Interviewer: The target is a DUF4936 domain-containing protein from Betaproteobacteria: MPADDSSLKHYFIYYRIRDGVDVDDAHASVRNMQLALGKMTGVVGRLFVRDHEDTTWMEVYDGVADTGAFEQALREGVGQHGLEGIIQPGSARHMECFVECV

The starting binder is an antibody Fv: VH: QVQLQQSGPRLVRPSQTLSLTCAISGDSVSKQYVSWSWIRQSPSRGLEWLGRTYYQEGWQNDYAVSVKSRITVNPDTSRNQFTLQLNSVTPEDTALYYCARLSPKDFFFSYYFDYWGQGTLVTVSS VL: QSALTQPASVSGSPGQSITISCTGTSSDVGSLSYVSWYQQHPDKAPKVLLYEVSKRASGVSSRFSGSKSGNTASLTISGLQAEDQADYHCSSVTSSNTWVFGGGTKLTVL

Folding the sequences together gives this model.
């Protein structure tokens, strides 16, 4: 059965791109991971950059029902596509998980 | 508020293991996106970052190259503390040792060492 | 490993402005976009003044400012006061997720 809208999880992953990274290559790496993740999980990712500040990125994944499977697939995708290597040294991919307000 | 309280011996003989403990109050050693470091200070080397431990999809460590073969930094979640072990010490390891928290700032995080322990002067001599 | 180079000492008189430099000598620290500055009074732990080059930590006076150009970061203290007499350390994260500190600068207020 599909989960009701209030039980679906929405993931917001944000980070700062490391100084000196090739931005086009970094962008492609994230989009390639999101495409692979979408094929595996059915969850379509989007990628945003902060308005007027171009080093803060946010990945958004909406409407996740099977959070355990999704988080595992995301973790594997991040490793396979080298995404920890494109962020500010010493930092992390910050993940926030929300449900929709009713 | 966060406080870091250090403990451990002040005198260690050469070739032995230096062990220090940092007890945390007002925060959790397993808190996501923060990390827990050991930093030492000596007249000849100034401030020198040694290593850290943190929880991110399991326990992780980063160590300075200069001590990587001799250092271990471990969390203890049951006591809410973390430890330094530095093996095979020499007189060059004589220093004032600090523990410190590295914490992000909000949504647009930036990292700096925001809370420090009181310092423990460790002398390595025979 | 990369090193950060600071002058060993600087001095100034009350009311003057002084600048302390921090120069990266290796690609590991890049263009110093992540530089922080710490103030340390005798027998005290360091206290953060600035992070990310120019951002002031909470409660830090606007007399402290920071900048960078190329591989050199600068801490400027304007309106120098007696309590500014301390050691000042720059710090950066390396590309290998480790931290380095400069050798420290002793500021004397005459």
């Amino acid at each position: 059965m599909p989960a009701d809208d209030s039980s679906l999880k929405h993931y917001f992953i944000y980070y700062r791109i490391r100084d000196g990274v090739d931005v086009d290559d970094a962008h492609a790496s994230v989009r390639n991971m999101q495409l692979a993740l979408g094929k595996m999980t059915g969850v379509v990712g989007r990628l945003f950059v902060r308005d007027h500040e171009d080093t803060t990125w946010m990945e958004v994944y909406d409407g996740v029902a099977d959070t355990g499977a999704f988080e595992q697939a995301l973790r594997e995708g991040v490793g396979q596509h080298g995404l920890e290597g494109i962020i500010q040294p010493g930092s992390a991919r910050h993940m926030e998980c929300f449900v929709e307000c009713v | 508020q966060v406080q870091l309280q250090q403990s451990g011996p002040r005198l260690v003989r050469p070739s032995q293991t230096l062990s220090l403990t940092c007890a945390i109050s007002g925060d959790s050693v397993s808190k996501q996106y923060v990390s827990w470091s050991w930093i030492r200070q000596s007249p000849s080397r100034g401030l020198e970052w040694l290593g850290r431990t943190y929880y991110q999809e399991g326990w992780q460590n980063d160590y300075a190259v200069s001590v990587k073969s001799r250092i271990t930094v471990n969390p203890d979640t049951s006591r809410n503390q973390f430890t330094l072990q530095l093996n095979s010490v020499t007189p060059e390891d004589t220093a004032l040792y600090y523990c410190a928290r590295l914490s992000p700032k909000d949504f647009f995080f930036s990292y700096y060492f925001d809370y420090w322990g009181q310092g423990t002067l460790v002398t390595v001599s025979s | 490993q990369s090193a950060l180079t600071q002058p060993a000492s600087v001095s100034g008189s009350p009311g003057q402005s002084i600048t302390i430099s921090c120069t990266g000598t290796s690609s590991d620290v890049g263009s110093l976009s992540y530089v922080s500055w710490y103030q340390q009074h005798p027998d005290k732990a360091p206290k953060v003044l600035l992070y990310e080059v120019s951002k002031r930590a909470s409660g830090v006076s606007s007399r402290f400012s920071g900048s960078k150009s190329g591989n050199t970061a600068s801490l400027t203290i304007s309106g120098l006061q007696a309590e500014d007499q301390a050691d000042y350390h720059c710090s950066s994260v390396t590309s290998s997720n480790t931290w380095v500190f400069g050798g420290g600068t002793k500021l004397t207020v005459l």

Where does it sit?

Designer: On target strands around Tyr14, Arg16 and His94, and loops carrying Asp19 and Gly90. H: and L: mark the binder's heavy and light chains, each numbered sequentially; unprefixed residues are the target's. Every structure and outcome here is a computed prediction, with no lab measurement.

Interviewer: Verdict on H:phenylalanine 109 to leucine?

Designer: Predicted beneficial, so this variant becomes the reference, the design that further mutations build on. In CDR-H3, leucine keeps phenylalanine's packing against Tyr14, Tyr15 and His94 and adds Arg16. A smaller, branched hydrophobe probably fits these strands more comfortably.

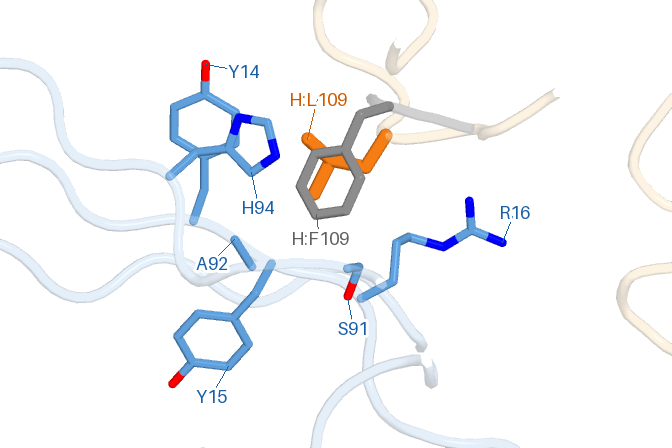
H:phenylalanine 109 to leucine near Tyr14, Arg16 and His94, with the old side chain gray, the new orange and target residues blue. In every panel, a dashed line is a polar contact in that particular model; the text counts only contacts that most of the models share.

Interviewer: Characterise H:leucine 109 to proline with L:glutamate 52 to tyrosine.

Designer: Greatly impaired predicted binding, with no reliable pose. Proline constrains the CDR-H3 backbone and lacks leucine's reach, while tyrosine in CDR-L2 cannot keep the salt bridge to Arg16. Either could be responsible.

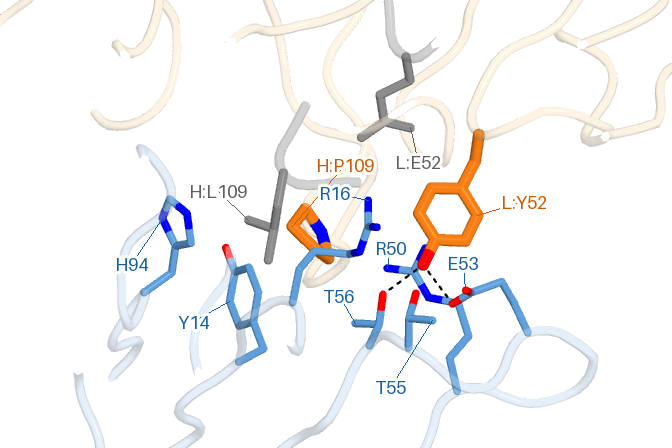
H:leucine 109 to proline and L:glutamate 52 to tyrosine near Tyr14, Arg16 and His94.

Interviewer: Which way does H:leucine 109 to tryptophan shift affinity?

Designer: Downward, in the prediction. Leucine's four packing partners give way to an uncertain pose. Since leucine also beats phenylalanine, I infer that large rings fit poorly here.

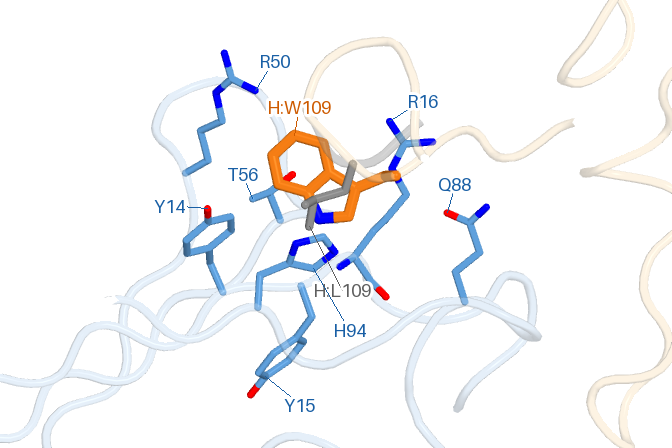
H:leucine 109 to tryptophan near Tyr14, Tyr15, Arg16 and His94.

Interviewer: Verdict on L:serine 95 to glutamine?

Designer: Predicted neutral, so serine stays. This CDR-L3 position hydrogen-bonds to Arg18 either way, through a backbone contact with serine. The longer polar side chain seems to trade one bond for a comparable one.

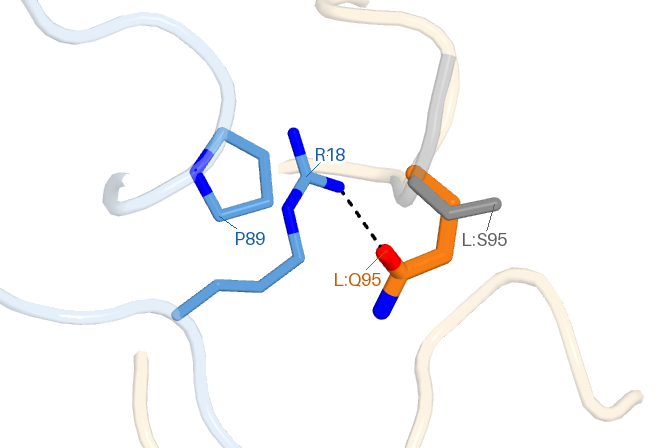
L:serine 95 to glutamine near Arg18 and Pro89.

Interviewer: How does binding fare with H:glutamate 57 to valine and H:proline 104 to leucine?

Designer: Severely impaired in the model, leaving no trustworthy placement. Valine removes CDR-H2's salt bridge to Arg75. Leucine replaces a proline that rests against His94 and may stiffen CDR-H3. Their effects cannot be separated.

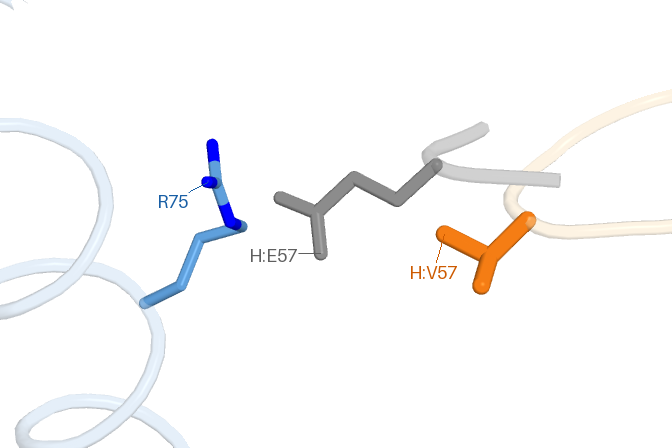
H:glutamate 57 to valine near Arg75.

Interviewer: Predict the affinity shift for H:phenylalanine 107 to asparagine with H:tyrosine 111 to arginine.

Designer: Steeply downward is the prediction, and the pose is unresolved. Both sit in CDR-H3, where H:Phe107 lies against Tyr14, and H:Tyr111 touches Ser91 and hydrogen-bonds to His94. Swapping two rings for polar side chains plausibly strips away packing surface.

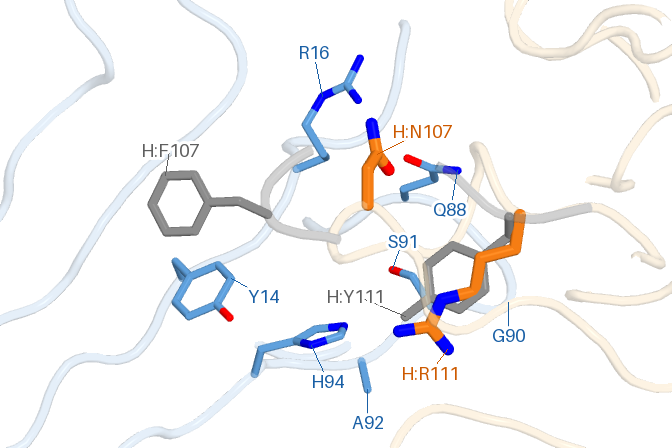
H:phenylalanine 107 to asparagine and H:tyrosine 111 to arginine, overlaid on the reference pose near Tyr14, Ser91 and His94.

Interviewer: Verdict on L:tryptophan 99 to glutamine?

Designer: Predicted strongly detrimental, with no dependable pose. This CDR-L3 tryptophan covers Gly90. Glycine leaves its backbone accessible to a flat ring, and flexible glutamine is probably a poor substitute.

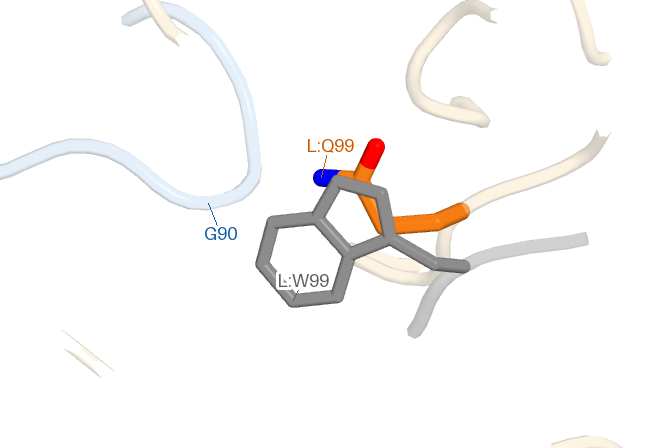
L:tryptophan 99 to glutamine near Gly90.

Interviewer: Characterise H:leucine 109 to tyrosine with L:serine 31 to tyrosine.

Designer: Much weaker modelled binding, and uncertain placement. Tyrosine puts a ring back where leucine does better. In CDR-L1, the other tyrosine replaces a small hydrogen-bond partner of Asp19. Crowding at either position is plausible.

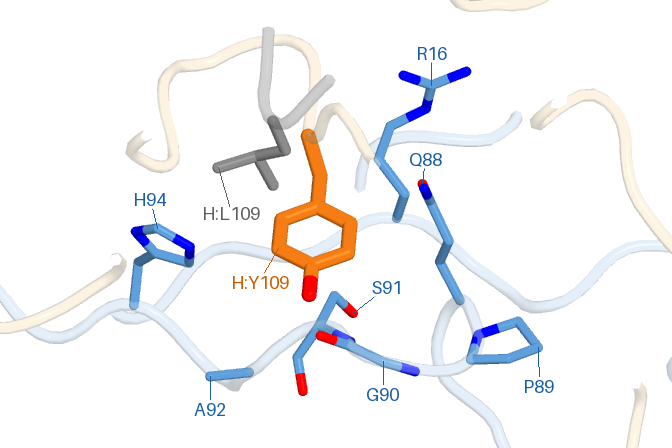
H:leucine 109 to tyrosine, overlaid on the reference pose near Arg16 and His94.

Interviewer: Where does affinity go with H:tyrosine 111 to tryptophan and L:serine 31 to glycine?

Designer: It is expected to drop sharply. Each mutation removes a hydroxyl from a hydrogen-bonding residue, one facing His94 and the other Asp19. Without a credible new pose, that explanation remains an inference.

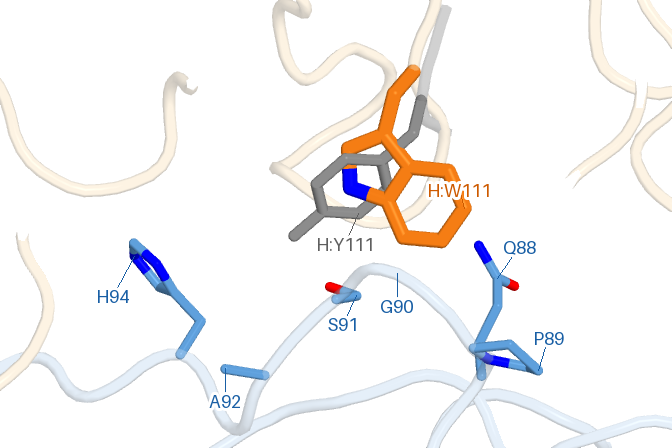
H:tyrosine 111 to tryptophan near Ser91 and His94.

Interviewer: Verdict on L:serine 31 to tyrosine with L:glutamate 52 to tryptophan?

Designer: Highly detrimental as computed, with no settled pose. Bulky rings replace the partners of Asp19 and Arg16, charged residues that presumably prefer a compact donor and an opposite charge, respectively. Neither mutation is isolated.

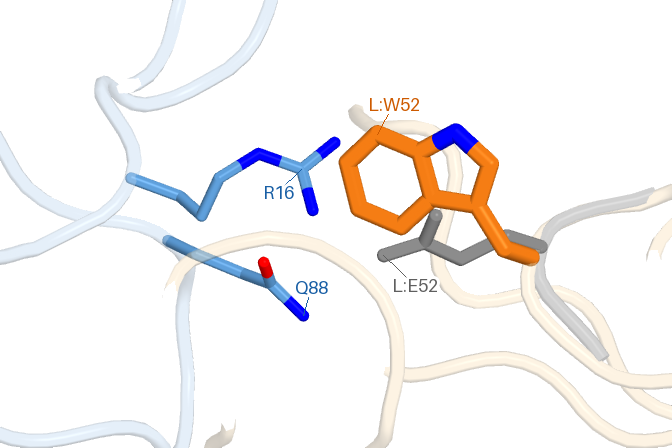
L:glutamate 52 to tryptophan, overlaid on the reference pose near Arg16 and Gln88.

Interviewer: Characterise H:arginine 52 to glutamine.

Designer: Predicted binding is badly impaired, so the reference still carries only the H:Leu109 mutation. Arginine reaches from CDR-H2 to hydrogen-bond with Gly90's backbone. Shorter, uncharged glutamine may not span that gap, though its placement is too uncertain to tell.

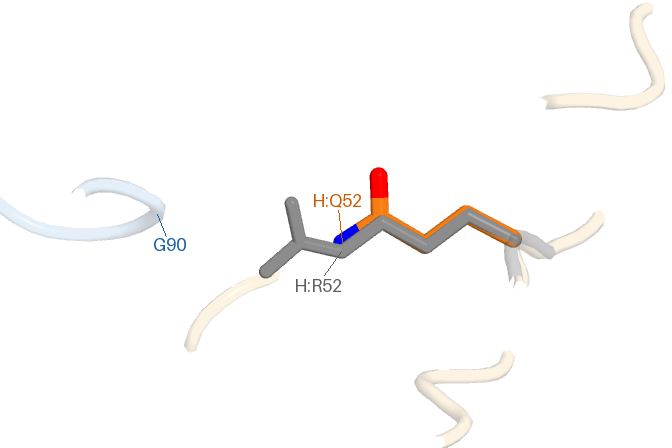
H:arginine 52 to glutamine, overlaid on the reference pose near Gly90.

Interviewer: Which way does H:phenylalanine 108 to asparagine move affinity?

Designer: Upward, the model predicts, making this the new reference. This CDR-H3 position keeps its backbone hydrogen bond to Arg16 and stops packing against Arg50. Losing a contact does not explain a gain, but perhaps a small polar residue suits these charged surroundings.

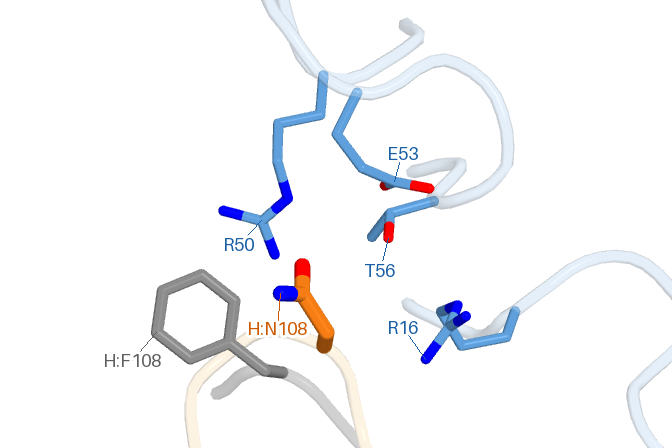
H:phenylalanine 108 to asparagine near Arg16, Arg50 and Glu53.

Interviewer: Verdict on H:glutamine 56 to phenylalanine?

Designer: Predicted very detrimental, without a reliable pose. This CDR-H2 glutamine only grazes Glu84, Ala92 and Arg93, so lost contacts hardly explain the drop. A rigid, nonpolar ring may be hard to accommodate among those charges.

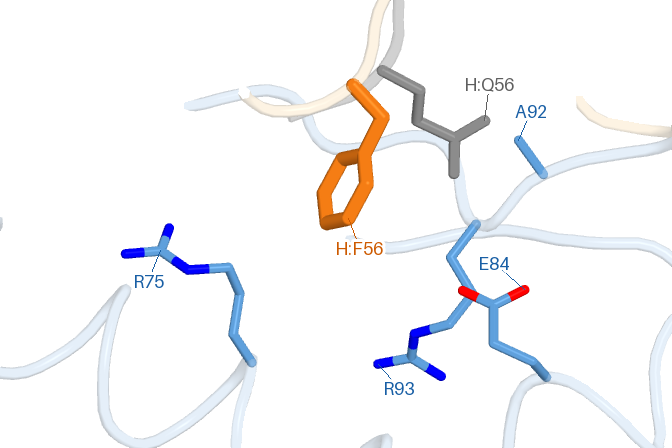
H:glutamine 56 to phenylalanine, overlaid on the reference pose near Glu84, Ala92 and Arg93.

Interviewer: How does binding fare with H:tyrosine 111 to serine?

Designer: Impaired in the prediction, so tyrosine stays. Serine makes no lasting target contact, giving up Ser91 and His94, and H:Arg52 loses its bond to Gly90. H:Phe107 gains packing against Arg50 and H:Ser110 bonds to Arg16, but these apparently cannot replace tyrosine's ring and reach.

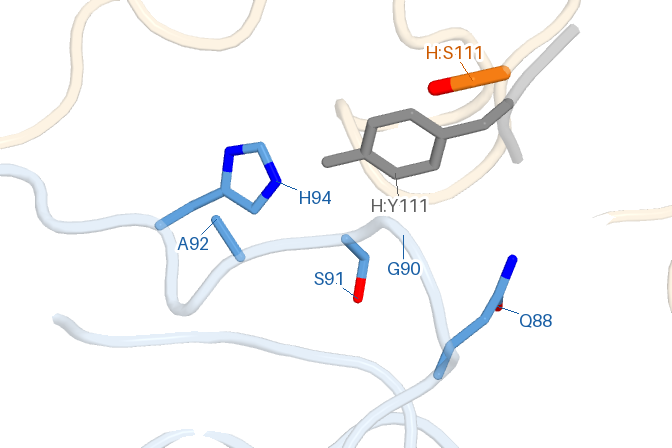
H:tyrosine 111 to serine near Gly90, Ser91 and His94.

Interviewer: Predict the direction for H:asparagine 108 to leucine.

Designer: Far downward in computed affinity, with the pose in doubt. Asparagine's bond to Arg16 is a backbone contact, which leucine could in principle keep. Asparagine beating both hydrophobes suggests that polarity or loop shape matters, though the contacts leave the size of this loss unexplained.

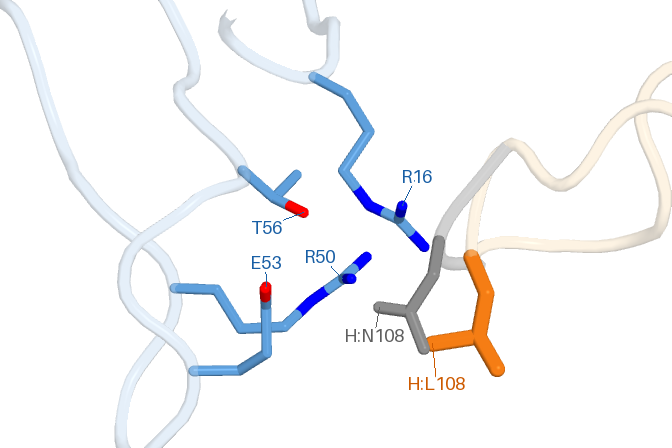
H:asparagine 108 to leucine near Arg16, Arg50 and Glu53.

Interviewer: Verdict on H:glutamate 57 to aspartate with H:leucine 102 to tyrosine?

Designer: Predicted beneficial, and both enter the reference. The shorter acid still lies against Arg75. In CDR-H3, tyrosine just brushes Gly90, where leucine had no consistent contact. Elsewhere, H:Gln56 gains a hydrogen bond to Glu84 and H:Phe107 packs against Arg50, while Gly90 loses its H:Arg52 bond and L:Asn97 packing. The interface seems to resettle, and neither mutation alone can take the credit.

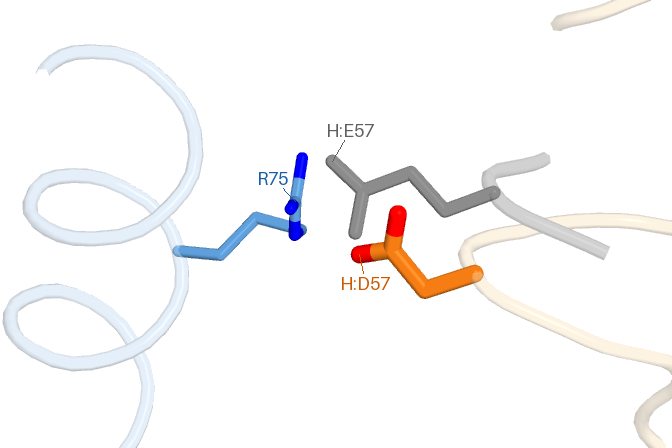
H:glutamate 57 to aspartate near Arg75.

Interviewer: Which design is best overall?

Designer: The one carrying H:Asp57, H:Tyr102, H:Asn108 and H:Leu109. It is predicted to be far better than the start, with moderate confidence in its interface: VH: QVQLQQSGPRLVRPSQTLSLTCAISGDSVSKQYVSWSWIRQSPSRGLEWLGRTYYQDGWQNDYAVSVKSRITVNPDTSRNQFTLQLNSVTPEDTALYYCARYSPKDFNLSYYFDYWGQGTLVTVSS VL: QSALTQPASVSGSPGQSITISCTGTSSDVGSLSYVSWYQQHPDKAPKVLLYEVSKRASGVSSRFSGSKSGNTASLTISGLQAEDQADYHCSSVTSSNTWVFGGGTKLTVL

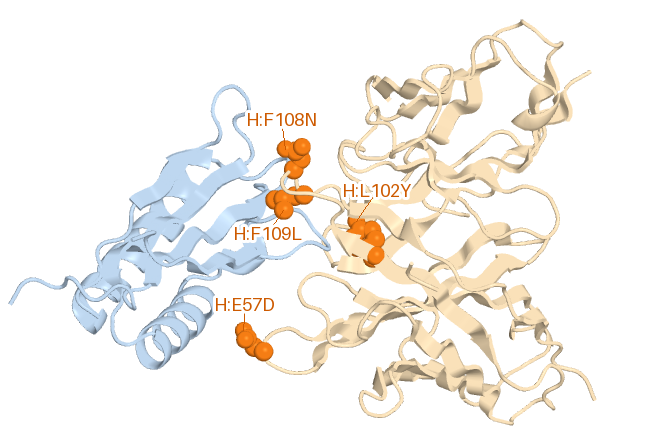
The whole final complex, with the target pale blue, the binder pale orange and the changed side chains as orange spheres.

Interviewer: What does this target want from a binder?

Designer: The predictions favor a CDR-H3 with medium-sized, aliphatic H:Leu109 against the strands, small polar H:Asn108 beside Arg16, and H:Tyr111 reaching His94. They favor L:Trp99's broad ring over Gly90, polar H:Gln56 near Glu84, and arginine over glutamine at H:52, although its Gly90 bond is absent from the final model.

Paired mutations give weaker support for acids at H:57 and L:52 facing Arg75 and Arg16, a small hydroxyl at L:31 for Asp19, and keeping H:Tyr102, H:Pro104 and H:Phe107. H:Tyr33 and L:Tyr34 also carry the modelled interface, but no variant tests them.

The predictions argue against aromatic bulk at H:109, hydrophobes at H:108, a nonpolar ring at H:56, and trading the rings at H:111 or L:99 for smaller polar side chains.